# Side-chain replacements in a nanobody designed against an Rrf2 family regulator

The target was a bacterial Rrf2 family transcriptional regulator.

Target sequence: MRLSSKGRYGVRAMLDVAVHEGIGPVSVKSISQREGISLNYLEQIFNQLRKAGLVKSVRGPGGGFLLSLRAREIKIMDIMKALKEAVTPVYCLDNKKKAHCKYITDCSPRLLWRELGDKIKEVLEKTSLEDLLEKSRKTSSLSQPETNTSFKFKERIK

Starting nanobody (VHH), numbered sequentially along the chain: QVQLVESGGGLVRPGGSLRLSCAASGSNVEFSYMGWYRQAPGKQRELVARILILGSTSYADSVKGRFTISRDNAKNAVYLQMNSLKPEDTAVYYCNALSADDQSDEYWGQGTQVTVSS

The structures and binding effects described here, however plausible, were computed and not measured.

## Step 1: S32Y

Relative to the starting design, S32Y made the predicted interaction with the target far weaker. Ser32, in the binder's CDR1, had only grazed target Arg50, Lys51, Ala52 and Gly53. With tyrosine there, the binder could not be placed reliably on the target. The light contact had probably left too little room for an aromatic ring, and serine was kept.

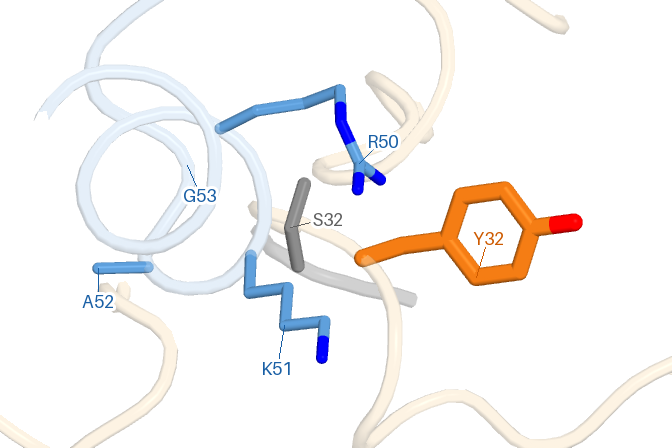
S32Y laid onto the earlier design's pose, with the old side chain gray, the new one orange, and target Arg50, Lys51, Ala52 and Gly53 blue. Dashes in these pictures mark polar contacts in a single prediction; the text counts only contacts that most of the models share.

## Step 2: Y33Q

Swapping in Y33Q left the nanobody about as good a predicted binder as before. Tyr33 of CDR1 had rested against target Ser68 and Leu69, whereas glutamine formed hydrogen bonds to target Ser68 and the backbone of Gly53. Polar contacts apparently made up for the lost ring packing, but the starting design remained the best so far.

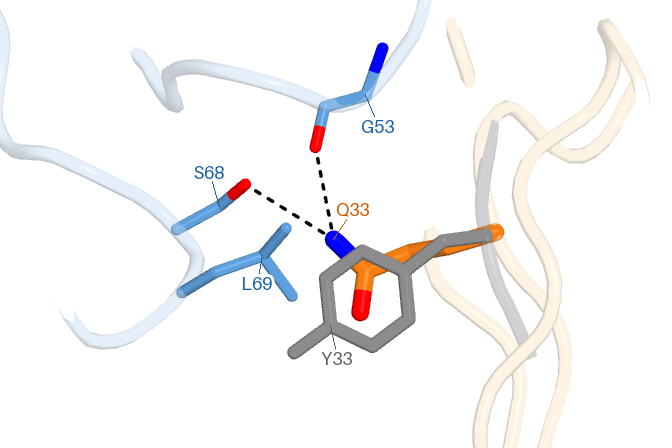
Y33Q beside target Gly53, Ser68 and Leu69.

## Step 3: S32H

When the binder underwent S32H, its complex was predicted to form far less readily. Serine's glancing contact with target residues 50 to 53 again gave way to an uncertain binding position. Histidine is smaller than tyrosine and chemically different, so their shared result pointed to ring bulk as the likely difficulty. The replacement was dropped.

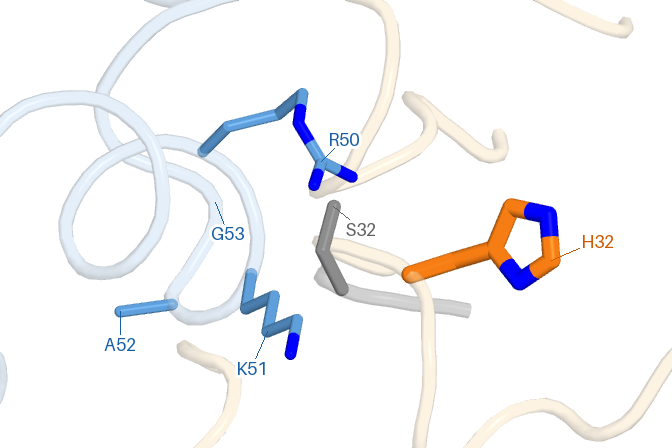
S32H laid onto the earlier design's pose, near target Arg50, Lys51, Ala52 and Gly53.

## Step 4: D102W and S104Q

Compared with the starting design, D102W and S104Q together greatly weakened the modelled interaction. In CDR3, Asp102 had formed a salt bridge with target Arg59 and a hydrogen bond from its backbone to target Ser57. Binder Ser104 had lain against target Lys56 and Ser57, bonding to both the side chain and backbone of the latter.

The variant had no dependable pose and was set aside. Losing the charge or crowding these short-range hydrogen bonds could each have been responsible.

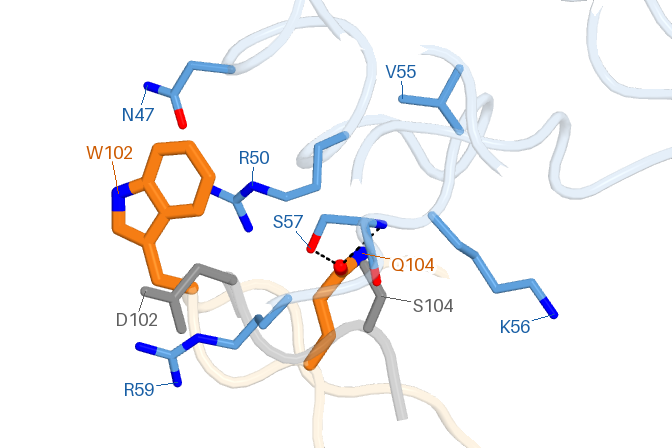
D102W and S104Q near target Arg50, Lys56, Ser57 and Arg59.

## Step 5: L54G and A100W

Introducing L54G and A100W left a far weaker predicted binder. Leu54 of CDR2 had leaned on target Lys81, and the backbone of Ala100 in CDR3 had hydrogen-bonded to target Arg50. Glycine removed a packing side chain while tryptophan added a very large one. No trustworthy complex emerged to show which mattered, and neither was retained.

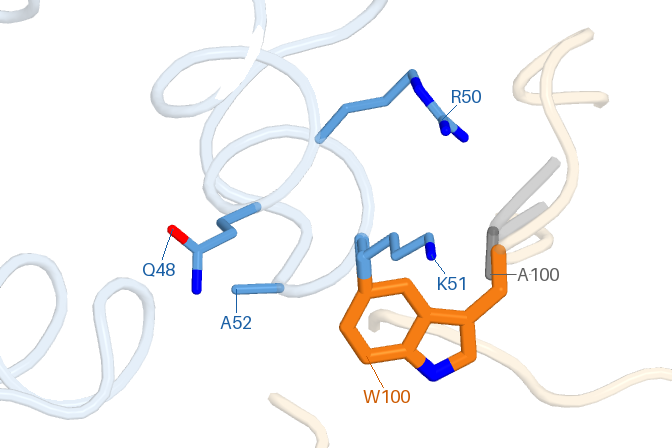
A100W beside target Gln48, Arg50, Lys51 and Ala52.

## Step 6: L52V

With L52V, the complex was expected to form about as readily as that of the starting design. Leu52 of CDR2 had touched target Asp78, while the shorter valine met target Gly53 and Leu69 in a shifted pose.

Binder Leu54 gained packing against target Ala52 and Ala82. However, CDR3 lost backbone hydrogen bonds with target Ser57 and some packing on Lys56, and binder Arg50 came near the like charge of that lysine. Gains and losses seemed to cancel, and leucine stayed.

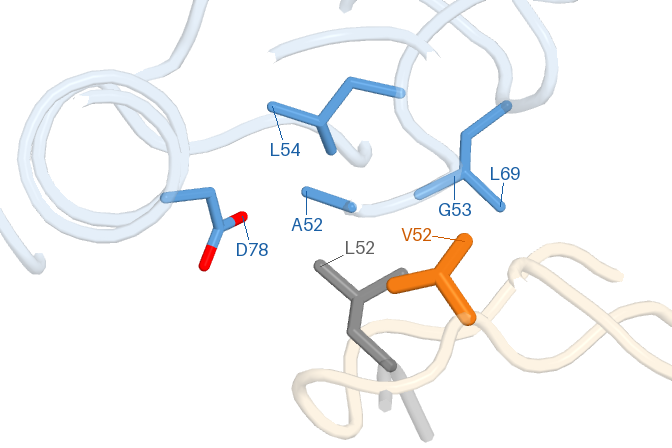
L52V among target Gly53, Leu54, Leu69 and Asp78.

## Step 7: L52Y and L98F

Against the starting design, L52Y with L98F made the computed interaction much weaker. The two binder leucines had contacted target Asp78 and Lys56, from CDR2 and CDR3 respectively. With both made aromatic, the nanobody found no well-defined position. One or both sites may have lacked space for a rigid ring, and the pair was discarded.

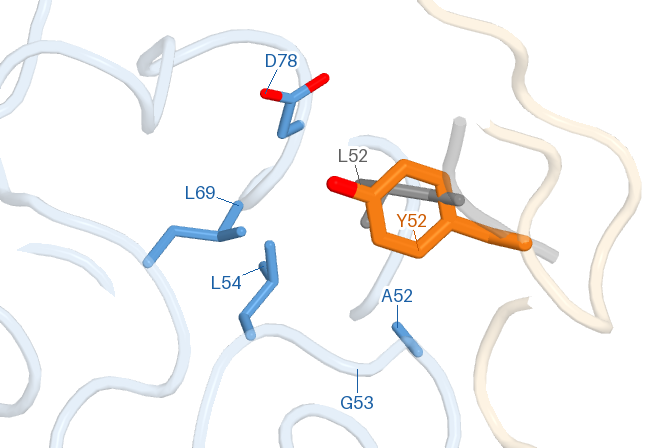
L52Y near target Gly53, Leu54, Leu69 and Asp78.

## Step 8: R50F and L54G

Swapping in R50F and L54G left the nanobody a much weaker binder in the prediction. Arg50 of CDR2 had packed against target Leu69, hydrogen-bonded to the backbone of Glu73 and formed a salt bridge with Asp78. Phenylalanine lay against target Leu69 and Glu73 but could supply neither polar bond. Glycine, meanwhile, gave up the contact with target Lys81 and made no lasting substitute. Either loss could have contributed, and the starting design stood.

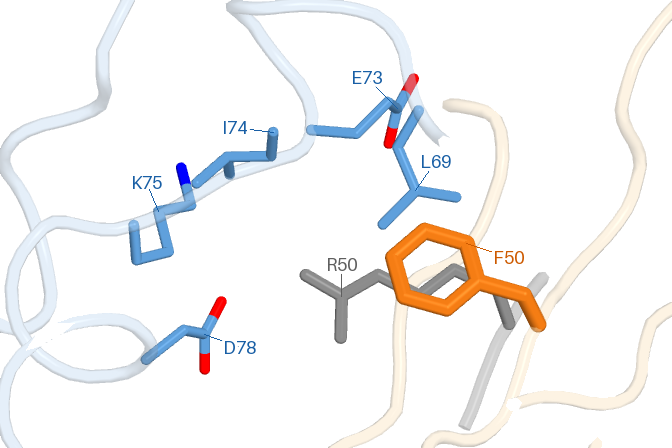
R50F facing target Leu69, Glu73 and Asp78.

## Step 9: S32Y and Y33V

After S32Y and Y33V, the complex was predicted to form far less readily. No reliable structure showed what became of CDR1's contacts with target residues 50 to 53, Ser68 and Leu69. S32Y alone had already been strongly disfavored, and shrinking its neighbor to valine did not rescue it. Both replacements were dropped.

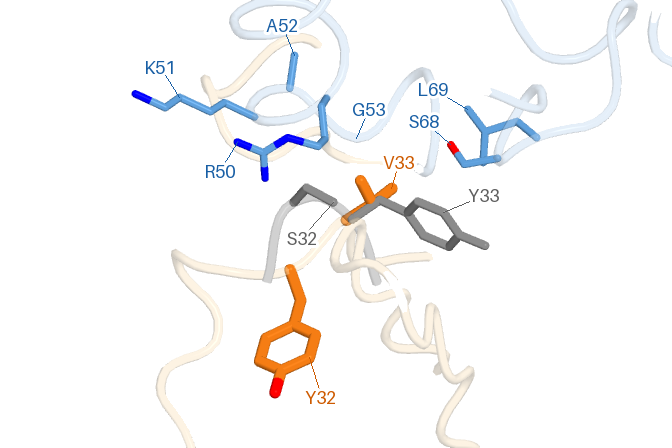
S32Y and Y33V near target Arg50, Lys51, Gly53, Ser68 and Leu69.

## Step 10: Y33N and L54N

Relative to the starting design, Y33N and L54N made the predicted interaction far weaker. Short amides replaced the side chains that had packed against target Ser68, Leu69 and Lys81, and the binding position became uncertain. Since glutamine had been tolerated at binder position 33, polarity there was an unlikely explanation by itself. Asparagine's shorter reach or the change at position 54 may have mattered, and neither edit was kept.

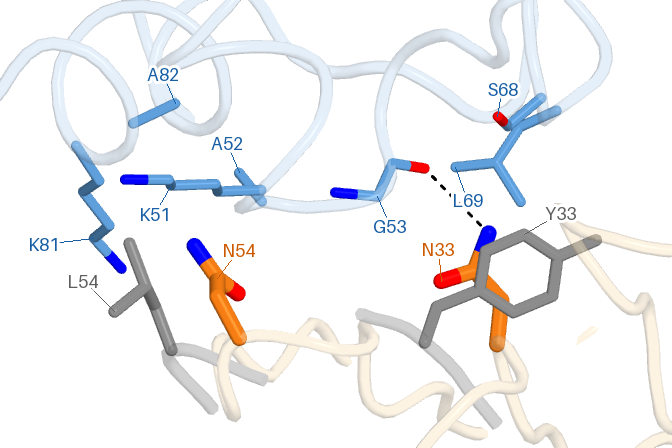
Y33N and L54N with target Gly53, Ser68, Leu69 and Lys81.

## Step 11: R50S and S104G

Introducing R50S and S104G left a much poorer predicted binder, and the pair was rejected. Serine lacked the length and charge with which binder Arg50 had engaged target Glu73 and Asp78. Glycine lacked the hydroxyl that binder Ser104 had offered to target Ser57. Two separate polar attachments were thus probably compromised at once, although no dependable pose confirmed this.

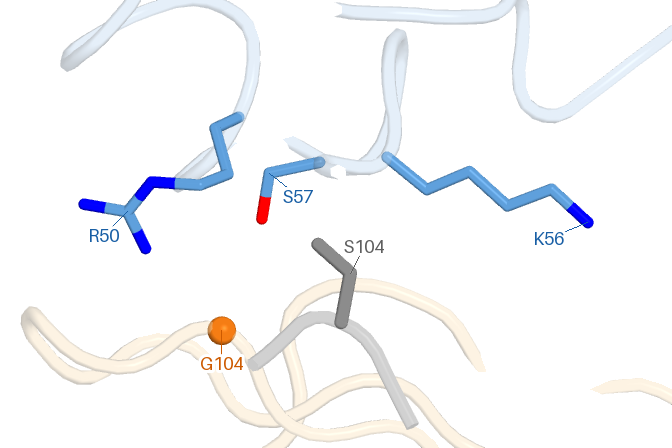
S104G beside target Arg50, Lys56 and Ser57.

## Step 12: D102P

When the binder underwent D102P, its complex was predicted to form more readily than that of the starting design. Proline surrendered the salt bridge with target Arg59, but kept the backbone hydrogen bond to target Ser57 and added packing against target Arg50. Its ring, which restricts backbone rotation, may also have steadied CDR3.

The aspartate's charge was therefore dispensable, at least with proline in its place. This variant became the best design so far.

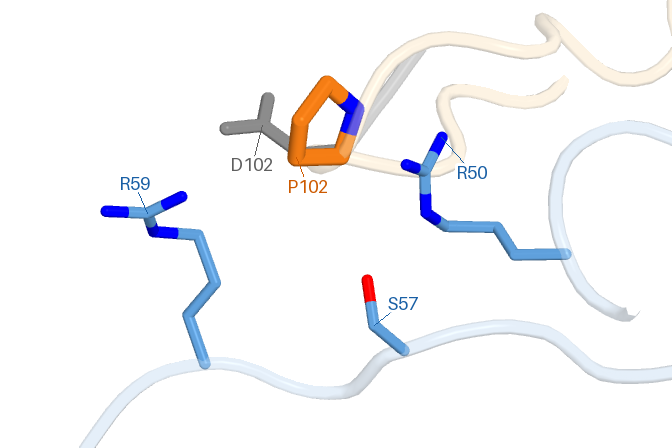
D102P among target Arg50, Ser57 and Arg59.

## Step 13: L54F

Relative to the design carrying D102P, L54F made the modelled interaction far weaker. Where leucine had touched target Lys81, phenylalanine also reached Ala52 and Ala82. Some contacts missing since the previous step returned: binder Tyr33 met target Leu69, and binder Arg50 bonded to target Asp78 and the Glu73 backbone.

However, binder Leu52 and Ile53 lost their packing against target Leu69 and Ala52, respectively. The ring may have unseated its CDR2 neighbors, but the contacts did not explain so large a decline. Leucine was retained.

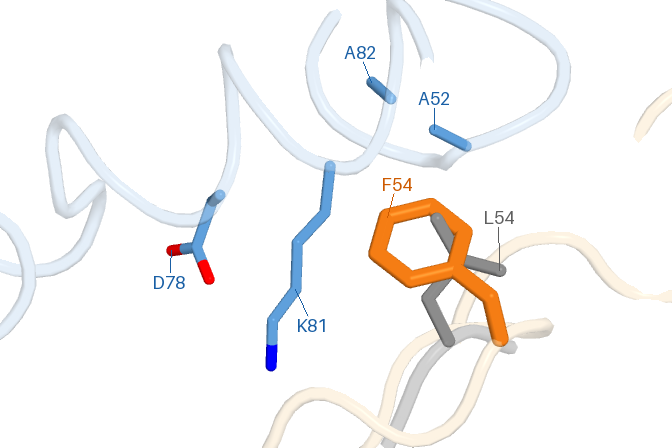
L54F near target Ala52, Asp78, Lys81 and Ala82.

## Step 14: R50Y and D101Q

Swapping in R50Y and D101Q left a weaker predicted binder than the best design so far. In that design, binder Arg50 had only packed against target Leu69. Tyrosine preserved this and added a hydrogen bond to the backbone of target Glu73, while binder Leu52 gained contact with target Gly53. Gln101 of CDR3 kept the aspartate's backbone bond to target Arg50.

These contacts did not account for the result. Each replacement removed a charge, so longer-range attraction may have suffered. Neither was carried forward.

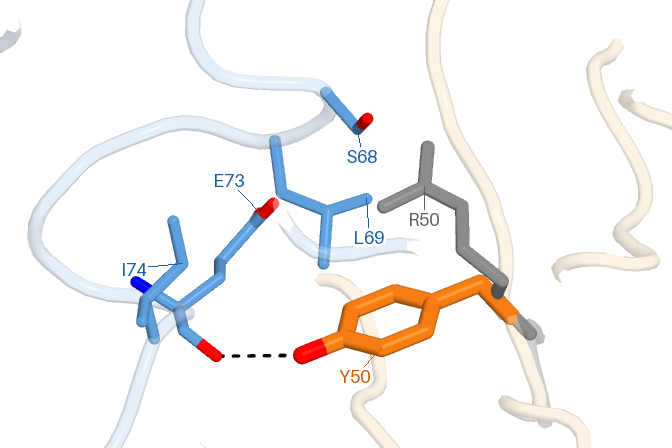
R50Y facing target Ser68, Leu69, Glu73 and Ile74.

## Step 15: S58F and A100Q

With S58F and A100Q added to D102P, the complex was expected to form more readily. Ser58 of CDR2 had made no persistent contact, whereas phenylalanine reached target Leu69 and Glu73, whose aliphatic carbons offered a plausible surface for a ring. Gln100 preserved the backbone bond to target Arg50, and also lay along target Lys51 and hydrogen-bonded to its backbone.

Elsewhere, binder Tyr33 gained contact with target Gly53, and binder Leu52 left target Leu69. Both replacements extended the interface, so neither could be credited alone. Both joined D102P in the best design so far.

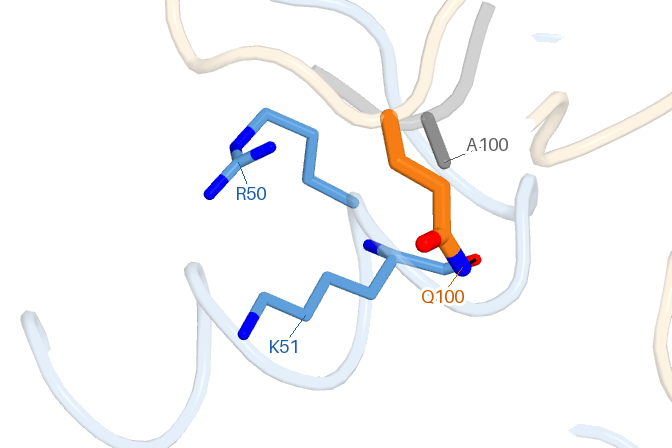
A100Q beside target Arg50 and Lys51.

## Step 16: L54V

Compared with the best design so far, L54V made the predicted interaction much weaker. Valine touched target Ala52 in place of Lys81, and binder Leu52 picked up a contact with the target's own Leu54. Hydrophobic character alone was evidently insufficient at binder position 54. Losing Lys81 may have been costly, although phenylalanine had kept that contact and also fared badly. Valine was not adopted.

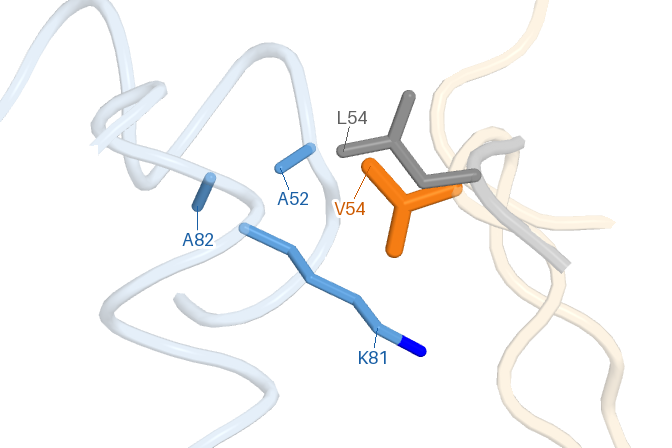
L54V near target Ala52, Lys81 and Ala82.

## Step 17: L54T and D105I

Swapping in L54T and D105I left the nanobody a stronger predicted binder than the best design so far. Threonine maintained the packing against target Lys81. Asp105 of CDR3 had formed a salt bridge with target Arg59, while isoleucine had no consistent target partner. Elsewhere, binder Ser32 gained hydrogen bonds to the backbones of target Arg50 and Lys51, and binder Leu52 met target Leu54.

The benefit may have come indirectly, through better seating of CDR1. Threonine resembles valine in shape but bears a hydroxyl; whether that difference or D105I was decisive remained unresolved. Both replacements were kept.

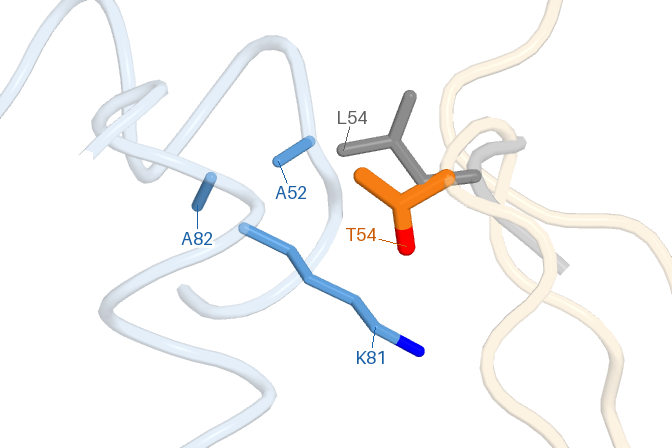
L54T near target Ala52, Lys81 and Ala82.

## The design carrying L54T, S58F, A100Q, D102P and D105I

The best design overall combined these five replacements and was predicted to bind far better than the starting nanobody, with a confidently modelled interface.

Final sequence: QVQLVESGGGLVRPGGSLRLSCAASGSNVEFSYMGWYRQAPGKQRELVARILITGSTFYADSVKGRFTISRDNAKNAVYLQMNSLKPEDTAVYYCNALSQDPQSIEYWGQGTQVTVSS

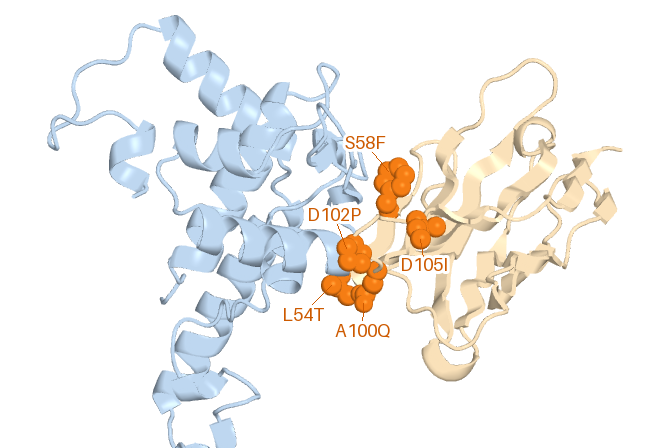
The whole final complex, with the target pale blue, the binder pale orange and the side chains that differ from the start as orange spheres.

## What the predictions favored against this target

Along target residues 50 to 57, the predictions favored a close fit rich in backbone hydrogen bonds. This suited small hydroxyl-bearing serines at binder positions 32 and 104, a long polar glutamine at 100 and a compact proline at 102. The backbone of binder Asp101 also held target Arg50, while the aliphatic Leu52, Ile53 and Leu98 covered target Leu54, Ala52 and Lys56.

Across target residues 68 to 81, the favored binder offered arginine at 50 and an aromatic ring at 58 around Leu69. Binder Ser56 hydrogen-bonded to target Asp78 and framework Asp61 paired with target Arg72, though neither was varied. Binder position 54 did best with a modest side chain that still touched target Lys81, either leucine or threonine. Support for Thr54 came only alongside Ile105, and support for Phe58 only alongside Gln100.

The predictions argued most directly against rings at binder position 32 and against phenylalanine or valine at 54. Paired changes that removed binder Arg50, replaced Ser104 or put large aromatics into CDR3 were also disfavored, whereas glutamine at 33 and valine at 52 were tolerated. Salt bridges to target Arg59 were twice given up in steps that improved predicted binding, which suggested that fit mattered more there than charge pairing.